Client: How can a binder grip a helical surface crowded with glutamates, yet broken up by basic and nonpolar side chains? My target is a Mn-dependent transcriptional regulator from unclassified Candidatus Bathyarchaeota.

Target sequence: MSSETVENYLETIYLISKRKGYARVSDISTALKVKAPTVTEMVQKLADRGLVRYERYKRDIRLTSKGEEKAKRVIERHRILKAFLQVLGVSEEVAEEDACRIEHYIHPETLERLSKFIEFVQKAPKSPKWLEHFRYFCEKGEHPPCEK

Starting minibinder, 93 residues: MTPREQLAAMIDSILRLIAHYEKMVGEGQPRQRLSKFLLRLYLEVLDLMEEAKADPSVSPEYLRLVETVLDAIEDGKFDPRTGLRIMREVRAM

Folding the sequences together gives this model.
């Protein structure tokens, strides 16, 4: 039971719950492309860990506060990574894909610094000089001619 | 950006990313990535819907189009034909 698998389930349950107020095994099965018996086993393991509430009579699957917090962290990691890659000039399509690949394995320290970098860029003038110079370097392989 | 321009940009992004992910699935990549993208996108569109509802200057037609996008992302699916139709409606506003 990998951290990535746990995070994917929690995120999926969170997103379904935003739409419907709760999730069902069938919703999760469809979204993750995983067979219903496997989903049921995983949901029970998540419930044993205090991350979801699952009552078979009601069939409702809901996140606990702990599970919800973990899901929100995954969503935020994706957002930060995608934004960072786009600042570097990576196309949206590639940035989206690579954010998905990285988001489950990044340490909190790295993520915190990426978050601050994005904030720093967003608060700068619309076209900061260092970013224009970086784009020049990406095209030419050299720093721009000296302006100093 | 106007709300109309923002919605058009979002739909354009959706269509490009769906085409990208479907190409990757045709090349053997897991379909899970497309489904995950669509579910995350649902949250973004939901945020847009809530912002629009709080803004009294937003037309009922705009709210209907945003709701149609939300409905189109049901269970991690999005029909490209529906997306193109909505795009045409947004641009005609």
């Amino acid at each position: 039971m990998s951290s990535e698998t746990v995070e994917n389930y929690l995120e999926t349950i969170y997103l379904i719950s935003k739409r419907k107020g709760y999730a069902r095994v069938s919703d999760i099965s469809t979204a993750l492309k995983v067979k219903a018996p496997t989903v049921t086993e995983m949901v029970q393991k998540l419930a044993d860990r205090g991350l979801v509430r699952y009552e078979r009579y009601k069939r409702d699957i809901r996140l606990t506060s702990k599970g919800e917090e973990k899901a929100k962290r995954v969503i935020e990691r994706h957002r930060i990574l995608k934004a960072f890659l786009q600042v570097l000039g990576v196309s949206e399509e590639v940035a989206e894909e690579d954010a998905c690949r990285i988001e489950h394995y990044i340490h909190p320290e790295t993520l915190e610094r990426l978050s601050k970098f994005i904030e720093f860029v967003q608060k700068a003038p619309k076209s900061p000089k260092w970013l224009e110079h970086f784009r020049y370097f990406c095209e030419k392989g050299e720093h721009p001619p000296c302006e100093k | 950006m106007t709300p109309r321009e923002q919605l058009a940009a979002m739909i354009d992004s959706i269509l490009r990313l769906i085409a990208h992910y479907e190409k990757m699935v045709g090349e053997g990549q897991p379909r899970q990535r497309l489904s995950k993208f669509l579910l995350r996108l649902y949250l973004e569109v939901l945020d847009l819907m809530e912002e629009a509802k709080a803004d009294p200057s937003v037309s009922p037609e705009y709210l209907r189009l945003v709701e149609t996008v939300l409905d189109a992302i049901e269970d991690g699916k999005f029909d490209p034909r529906t997306g193109l139709r909505i795009m045409r409606e947004v641009r005609a506003m």

Consultant: It has to match charge and shape locally. All structures and binding outcomes here come from computation, not measurement.

Client: The first trial is K36Y, in the binder's second helix. Lys36 hydrogen-bonds to target Asn8 and His104 and forms a salt bridge with Glu103. What happens?

Consultant: It ranks lower than the start, which remains the working design. No reliable binding geometry emerges. Tyrosine probably cannot replace a flexible, positive side chain here.

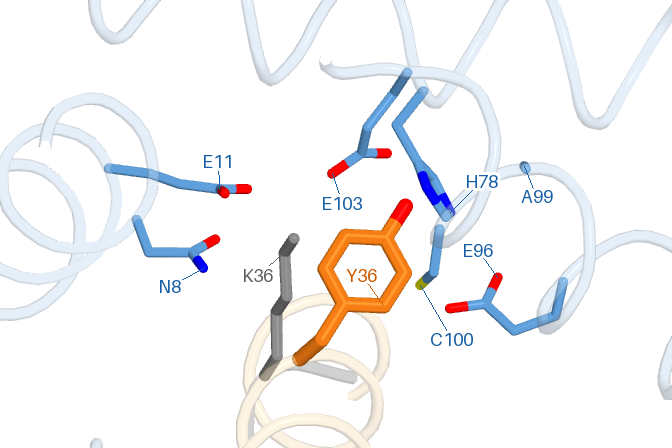
K36Y overlaid on the earlier pose near target Asn8 and Glu103, with the old side chain gray, the new one orange and target residues blue. Here and below, any dashes link polar atoms that lie close in one sampled model; a bond that most other predictions lack is treated as absent in the text.

Client: And R16A/F37N? Binder Arg16, in the first helix, pairs with target Glu92, while binder Phe37, in the second, rests against target Glu96.

Consultant: The pair comes out behind in the prediction, with its placement uncertain. Losing either the salt bridge or the aromatic surface could be responsible.

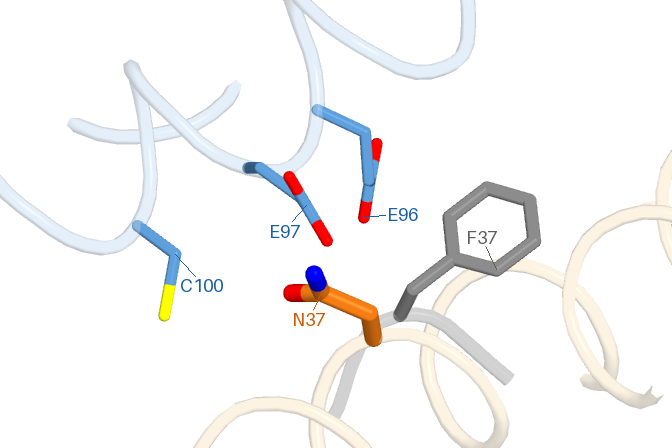
F37N near target Glu96, Glu97 and Cys100.

Client: What about R40K? Arg40, on the second helix, bridges target Glu11 and Glu103, and both touches and hydrogen-bonds to His78.

Consultant: It scores below the start and has no dependable pose. Lysine keeps the charge, so arginine's reach or hydrogen bonding may matter in this background.

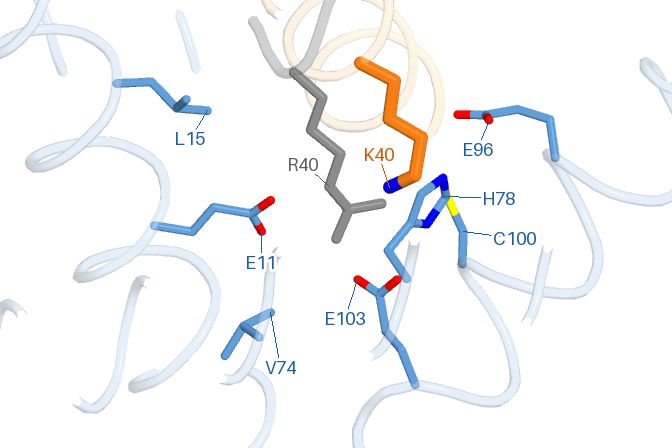
R40K overlaid on the earlier pose near target Glu11, His78 and Glu103.

Client: How does R16E/F37H fare, replacing the residues that meet target Glu92 and Glu96?

Consultant: It ranks lower, and the model cannot place it with confidence. An acid facing target Glu92 may be repelled, and histidine is more polar than phenylalanine, but their effects are not separated.

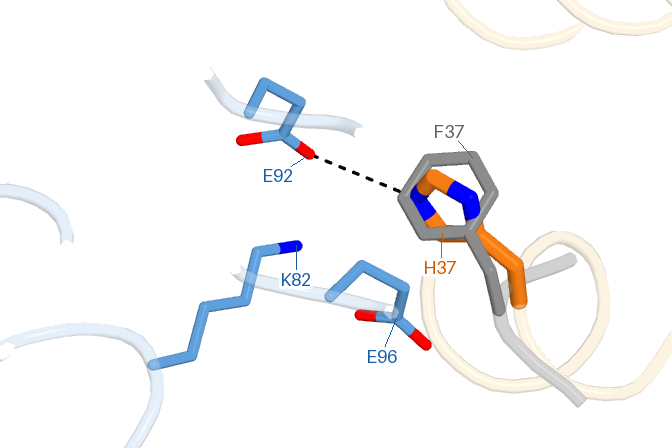
F37H near target Lys82, Glu92 and Glu96.

Client: Next is R33L, in the second helix. Binder Arg33 lies against target Arg101, their positive charges close together.

Consultant: This scores far above the start and becomes the working design. Leu33 nestles against target Cys100 and Arg101, probably preserving packing while removing repulsion. Farther along, binder Leu39 gains contact with target Glu11, and binder Leu46 and Asp47 engage target Lys18, the latter through a salt bridge.

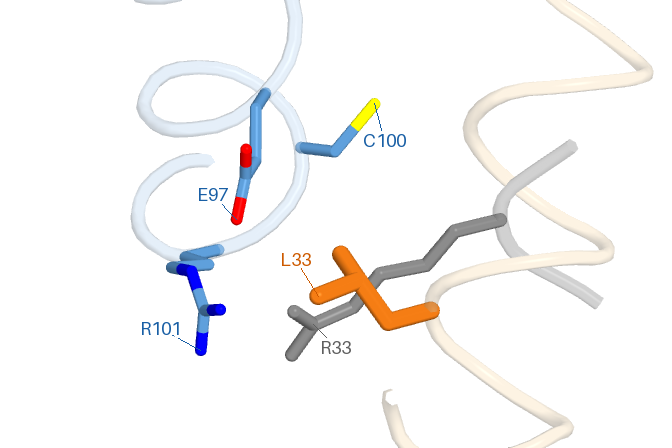
R33L near target Cys100 and Arg101.

Client: And S13N/L17F, in the first helix? Ser13 hydrogen-bonds to target Glu92, and binder Leu17 leans on target Glu93 and Glu96.

Consultant: It falls far behind the working design, with no trustworthy pose. Both replacements are larger and might crowd the target's helix, though neither is tested alone.

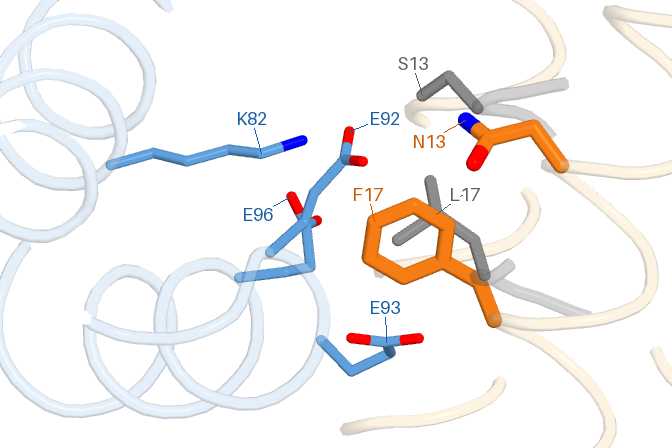
S13N/L17F near target Glu92, Glu93 and Glu96.

Client: What does E44H do? Glu44, in the second helix, forms a salt bridge with target Lys82 and sits near target Glu92 and Glu96.

Consultant: It ranks higher and is carried forward. His44 hydrogen-bonds to target Glu96. Taking a negative charge away from two acids apparently outweighs the lost salt bridge.

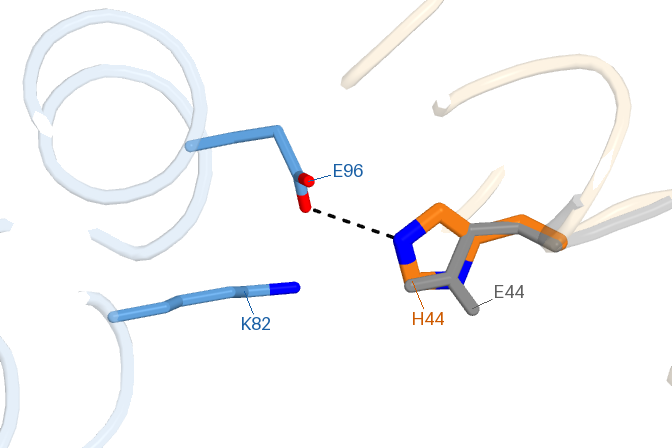
E44H near target Lys82 and Glu96.

Client: What about R40K in this background? Arg40 still bridges target Glu11 and Glu103, hydrogen-bonds to His78, and touches His78 and Glu96.

Consultant: It ranks about level, so arginine stays. Lys40 keeps both bridges and lies against target His78, Glu96 and Cys100, without the hydrogen bond. The improved interface may now tolerate that loss.

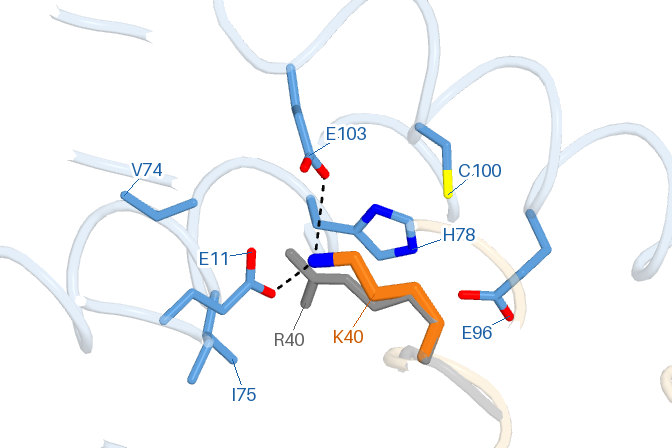
R40K near target Glu11, His78, Cys100 and Glu103.

Client: And L17Y/F37N? Leu17 contacts target Glu93 and Glu96, while binder Phe37 now covers target Glu96, Glu97 and Cys100.

Consultant: This trial scores far below the working design and yields no reliable arrangement. Added bulk at binder position 17, lost packing at 37, or both could explain it.

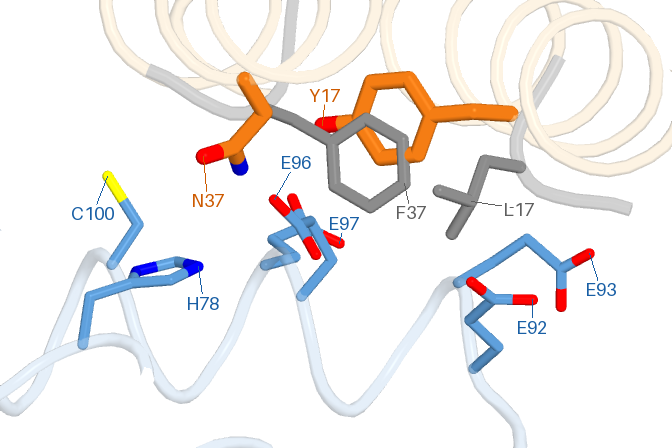
L17Y/F37N near target Glu93, Glu96, Glu97 and Cys100.

Client: R31E reverses a charge early in the second helix. Arg31 touches target Lys33 and hydrogen-bonds to the backbone of target Leu32 and Lys33. Does it matter?

Consultant: The ranking hardly moves, and the substitution is not kept. Glu31 only grazes target Lys33, suggesting those backbone bonds contribute little.

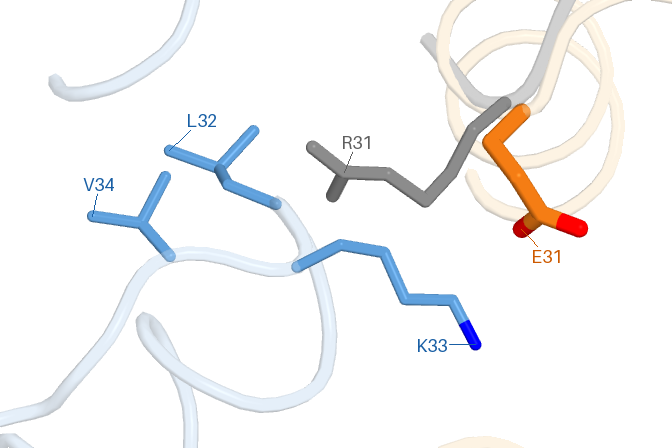
R31E near target Leu32 and Lys33.

Client: What of M49E? Met49, also in the second helix, has no consistent target contact.

Consultant: It comes out about even and is left aside. Glu49 just brushes target Arg19, probably too lightly to help, and a new hydrogen bond from binder Gln32 to target Glu4 brings no evident gain.

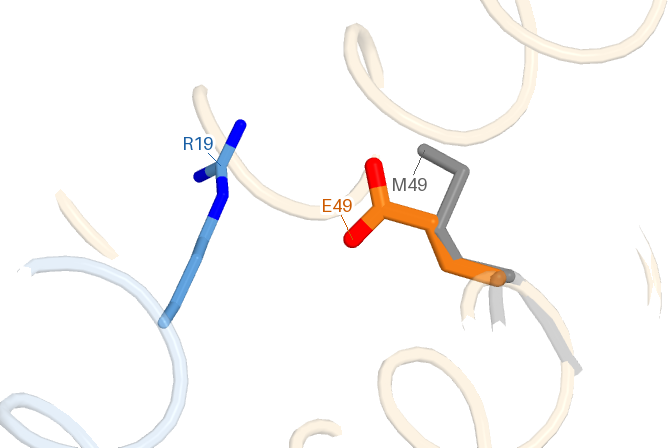
M49E near target Arg19.

Client: Then R40K/L43G? Arg40 holds target Glu11 and Glu103, and binder Leu43, a turn along, rests on target Leu15.

Consultant: The pair comes out ahead in the prediction and joins the working design. Lys40 retains both bridges, while Gly43 scarcely reaches target Leu15. Binder Leu46 now meets that leucine and binder Glu74 meets target Ile16, although binder Glu50 loses its bridge to target Lys18. Since R40K alone is neutral in this background, the gain points to L43G, at least alongside lysine. Removing bulk may let neighbors settle closer.

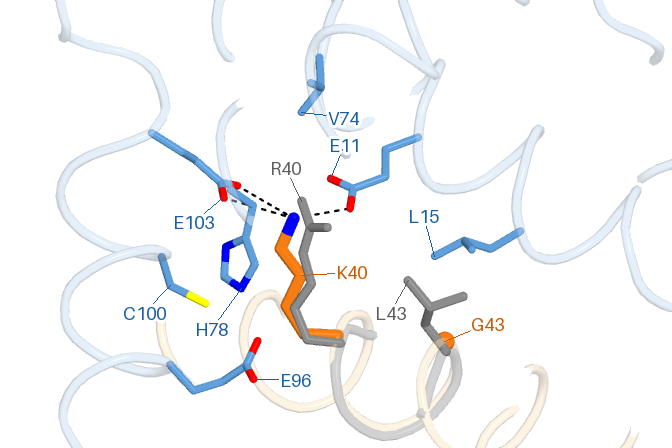
R40K/L43G near target Glu11, Leu15 and Glu103.

Client: How about R16Y/E50Q? Arg16 pairs with target Glu92, and binder Glu50 only skims target Lys18.

Consultant: It scores about the same and is not adopted. Tyr16 loses the bridge and grazes target Glu93. Binder Gln50 settles against target Lys18, binder Glu74 pairs with target Lys20, and binder Leu46 leaves target Leu15. Gains and losses may cancel.

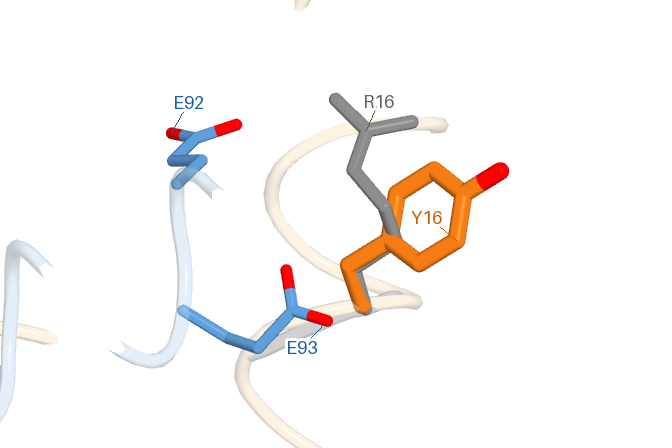
R16Y near target Glu92 and Glu93.

Client: And K36R/L70H? Lys36 now bridges to target Glu4, touches Cys100 and His104, and hydrogen-bonds to His104. Leu70, in the binder's third helix, lies against target Arg19.

Consultant: This ranks lower. Arg36 keeps target Glu4 and Cys100 but loses His104. Binder His70 still touches target Arg19, yet binder Glu74 loses its contacts with target Ile16 and Arg19, and binder Lys53 brings a like charge near that arginine. Either substitution could be the cause.

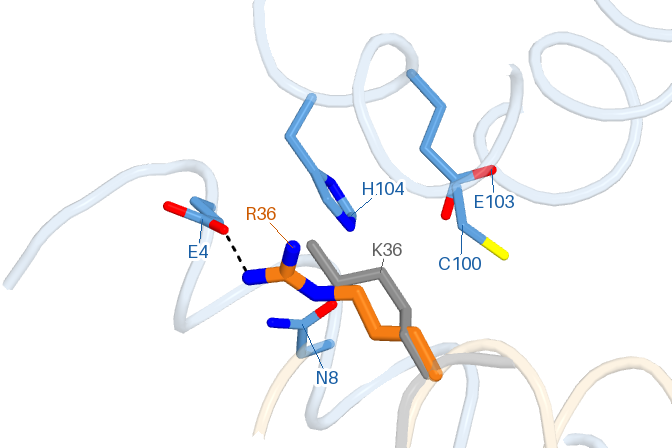
K36R near target Glu4, Cys100 and His104.

Client: What about L17A, shortening the side chain that meets target Glu93 and Glu96?

Consultant: It comes out level, and leucine stays. Ala17 makes no lasting contact. Binder Lys40 and His44 gain packing against target Glu96, while binder Leu46 loses target Leu15. The packing at position 17 seems dispensable.

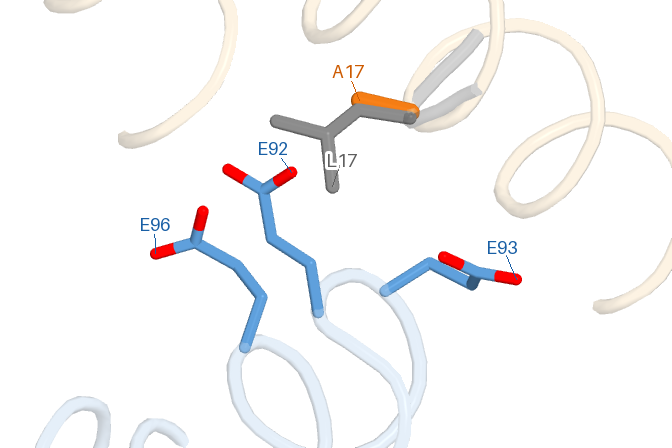
L17A near target Glu93 and Glu96.

Client: And L33Q/F37N? Leu33 rests on target Arg101, and binder Phe37 on target Glu96, Glu97 and Cys100.

Consultant: It scores below the working design. Gln33 keeps touching target Arg101 and adds a hydrogen bond to it, but Asn37 hardly reaches the ring's former partners. New polar contacts elsewhere, including binder Gln29 to target Glu97, do not compensate. Lost nonpolar packing is a plausible cause, though neither substitution is isolated.

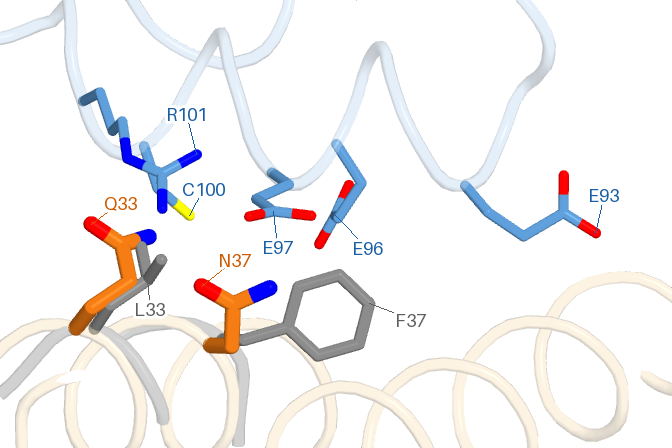
L33Q/F37N near target Glu96, Glu97, Cys100 and Arg101.

Client: Which design is best overall?

Consultant: The one carrying R33L/R40K/L43G/E44H. It ranks far higher than the start, with a confidently predicted interface.

Final sequence: MTPREQLAAMIDSILRLIAHYEKMVGEGQPRQLLSKFLLKLYGHVLDLMEEAKADPSVSPEYLRLVETVLDAIEDGKFDPRTGLRIMREVRAM

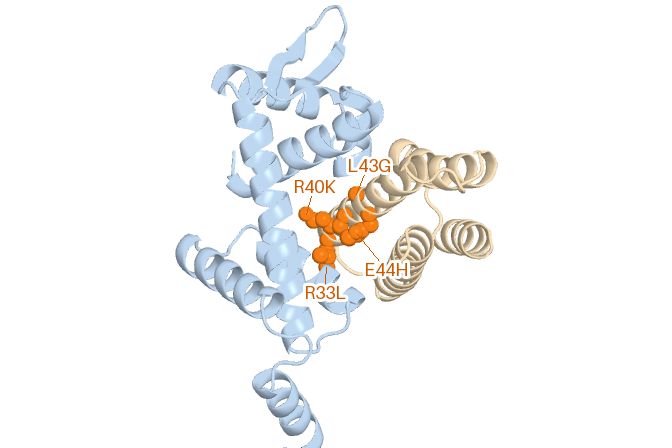
The final complex, with the target pale blue, the binder pale orange and side chains that differ from the start as orange spheres.

Client: So what does this target want from a binder?

Consultant: The predictions favor an interface carried by the binder's second helix. They prefer leucine at 33 against target Arg101, lysine at 36 near target Glu4 and His104, and histidine at 44 beside target Glu96. Position 40 suits a positive charge between target Glu11 and Glu103, with lysine matching arginine only in the improved background. Phenylalanine at 37 looks worth keeping, as every variant replacing it falls behind, though always with a second substitution.

Around target Leu15, they favor glycine at 43, alongside binder Lys40, with binder Leu39, Tyr42 and Leu46 supplying the packing. In the final model, binder Asp47 pairs with target Lys18, and binder Asp71 and Glu74 with target Arg19.

They argue against like charges facing the target at 33 and 44, and against tyrosine at 36. On the less certain evidence of paired substitutions, they also disfavor aromatic bulk at 17 and polar side chains at 37.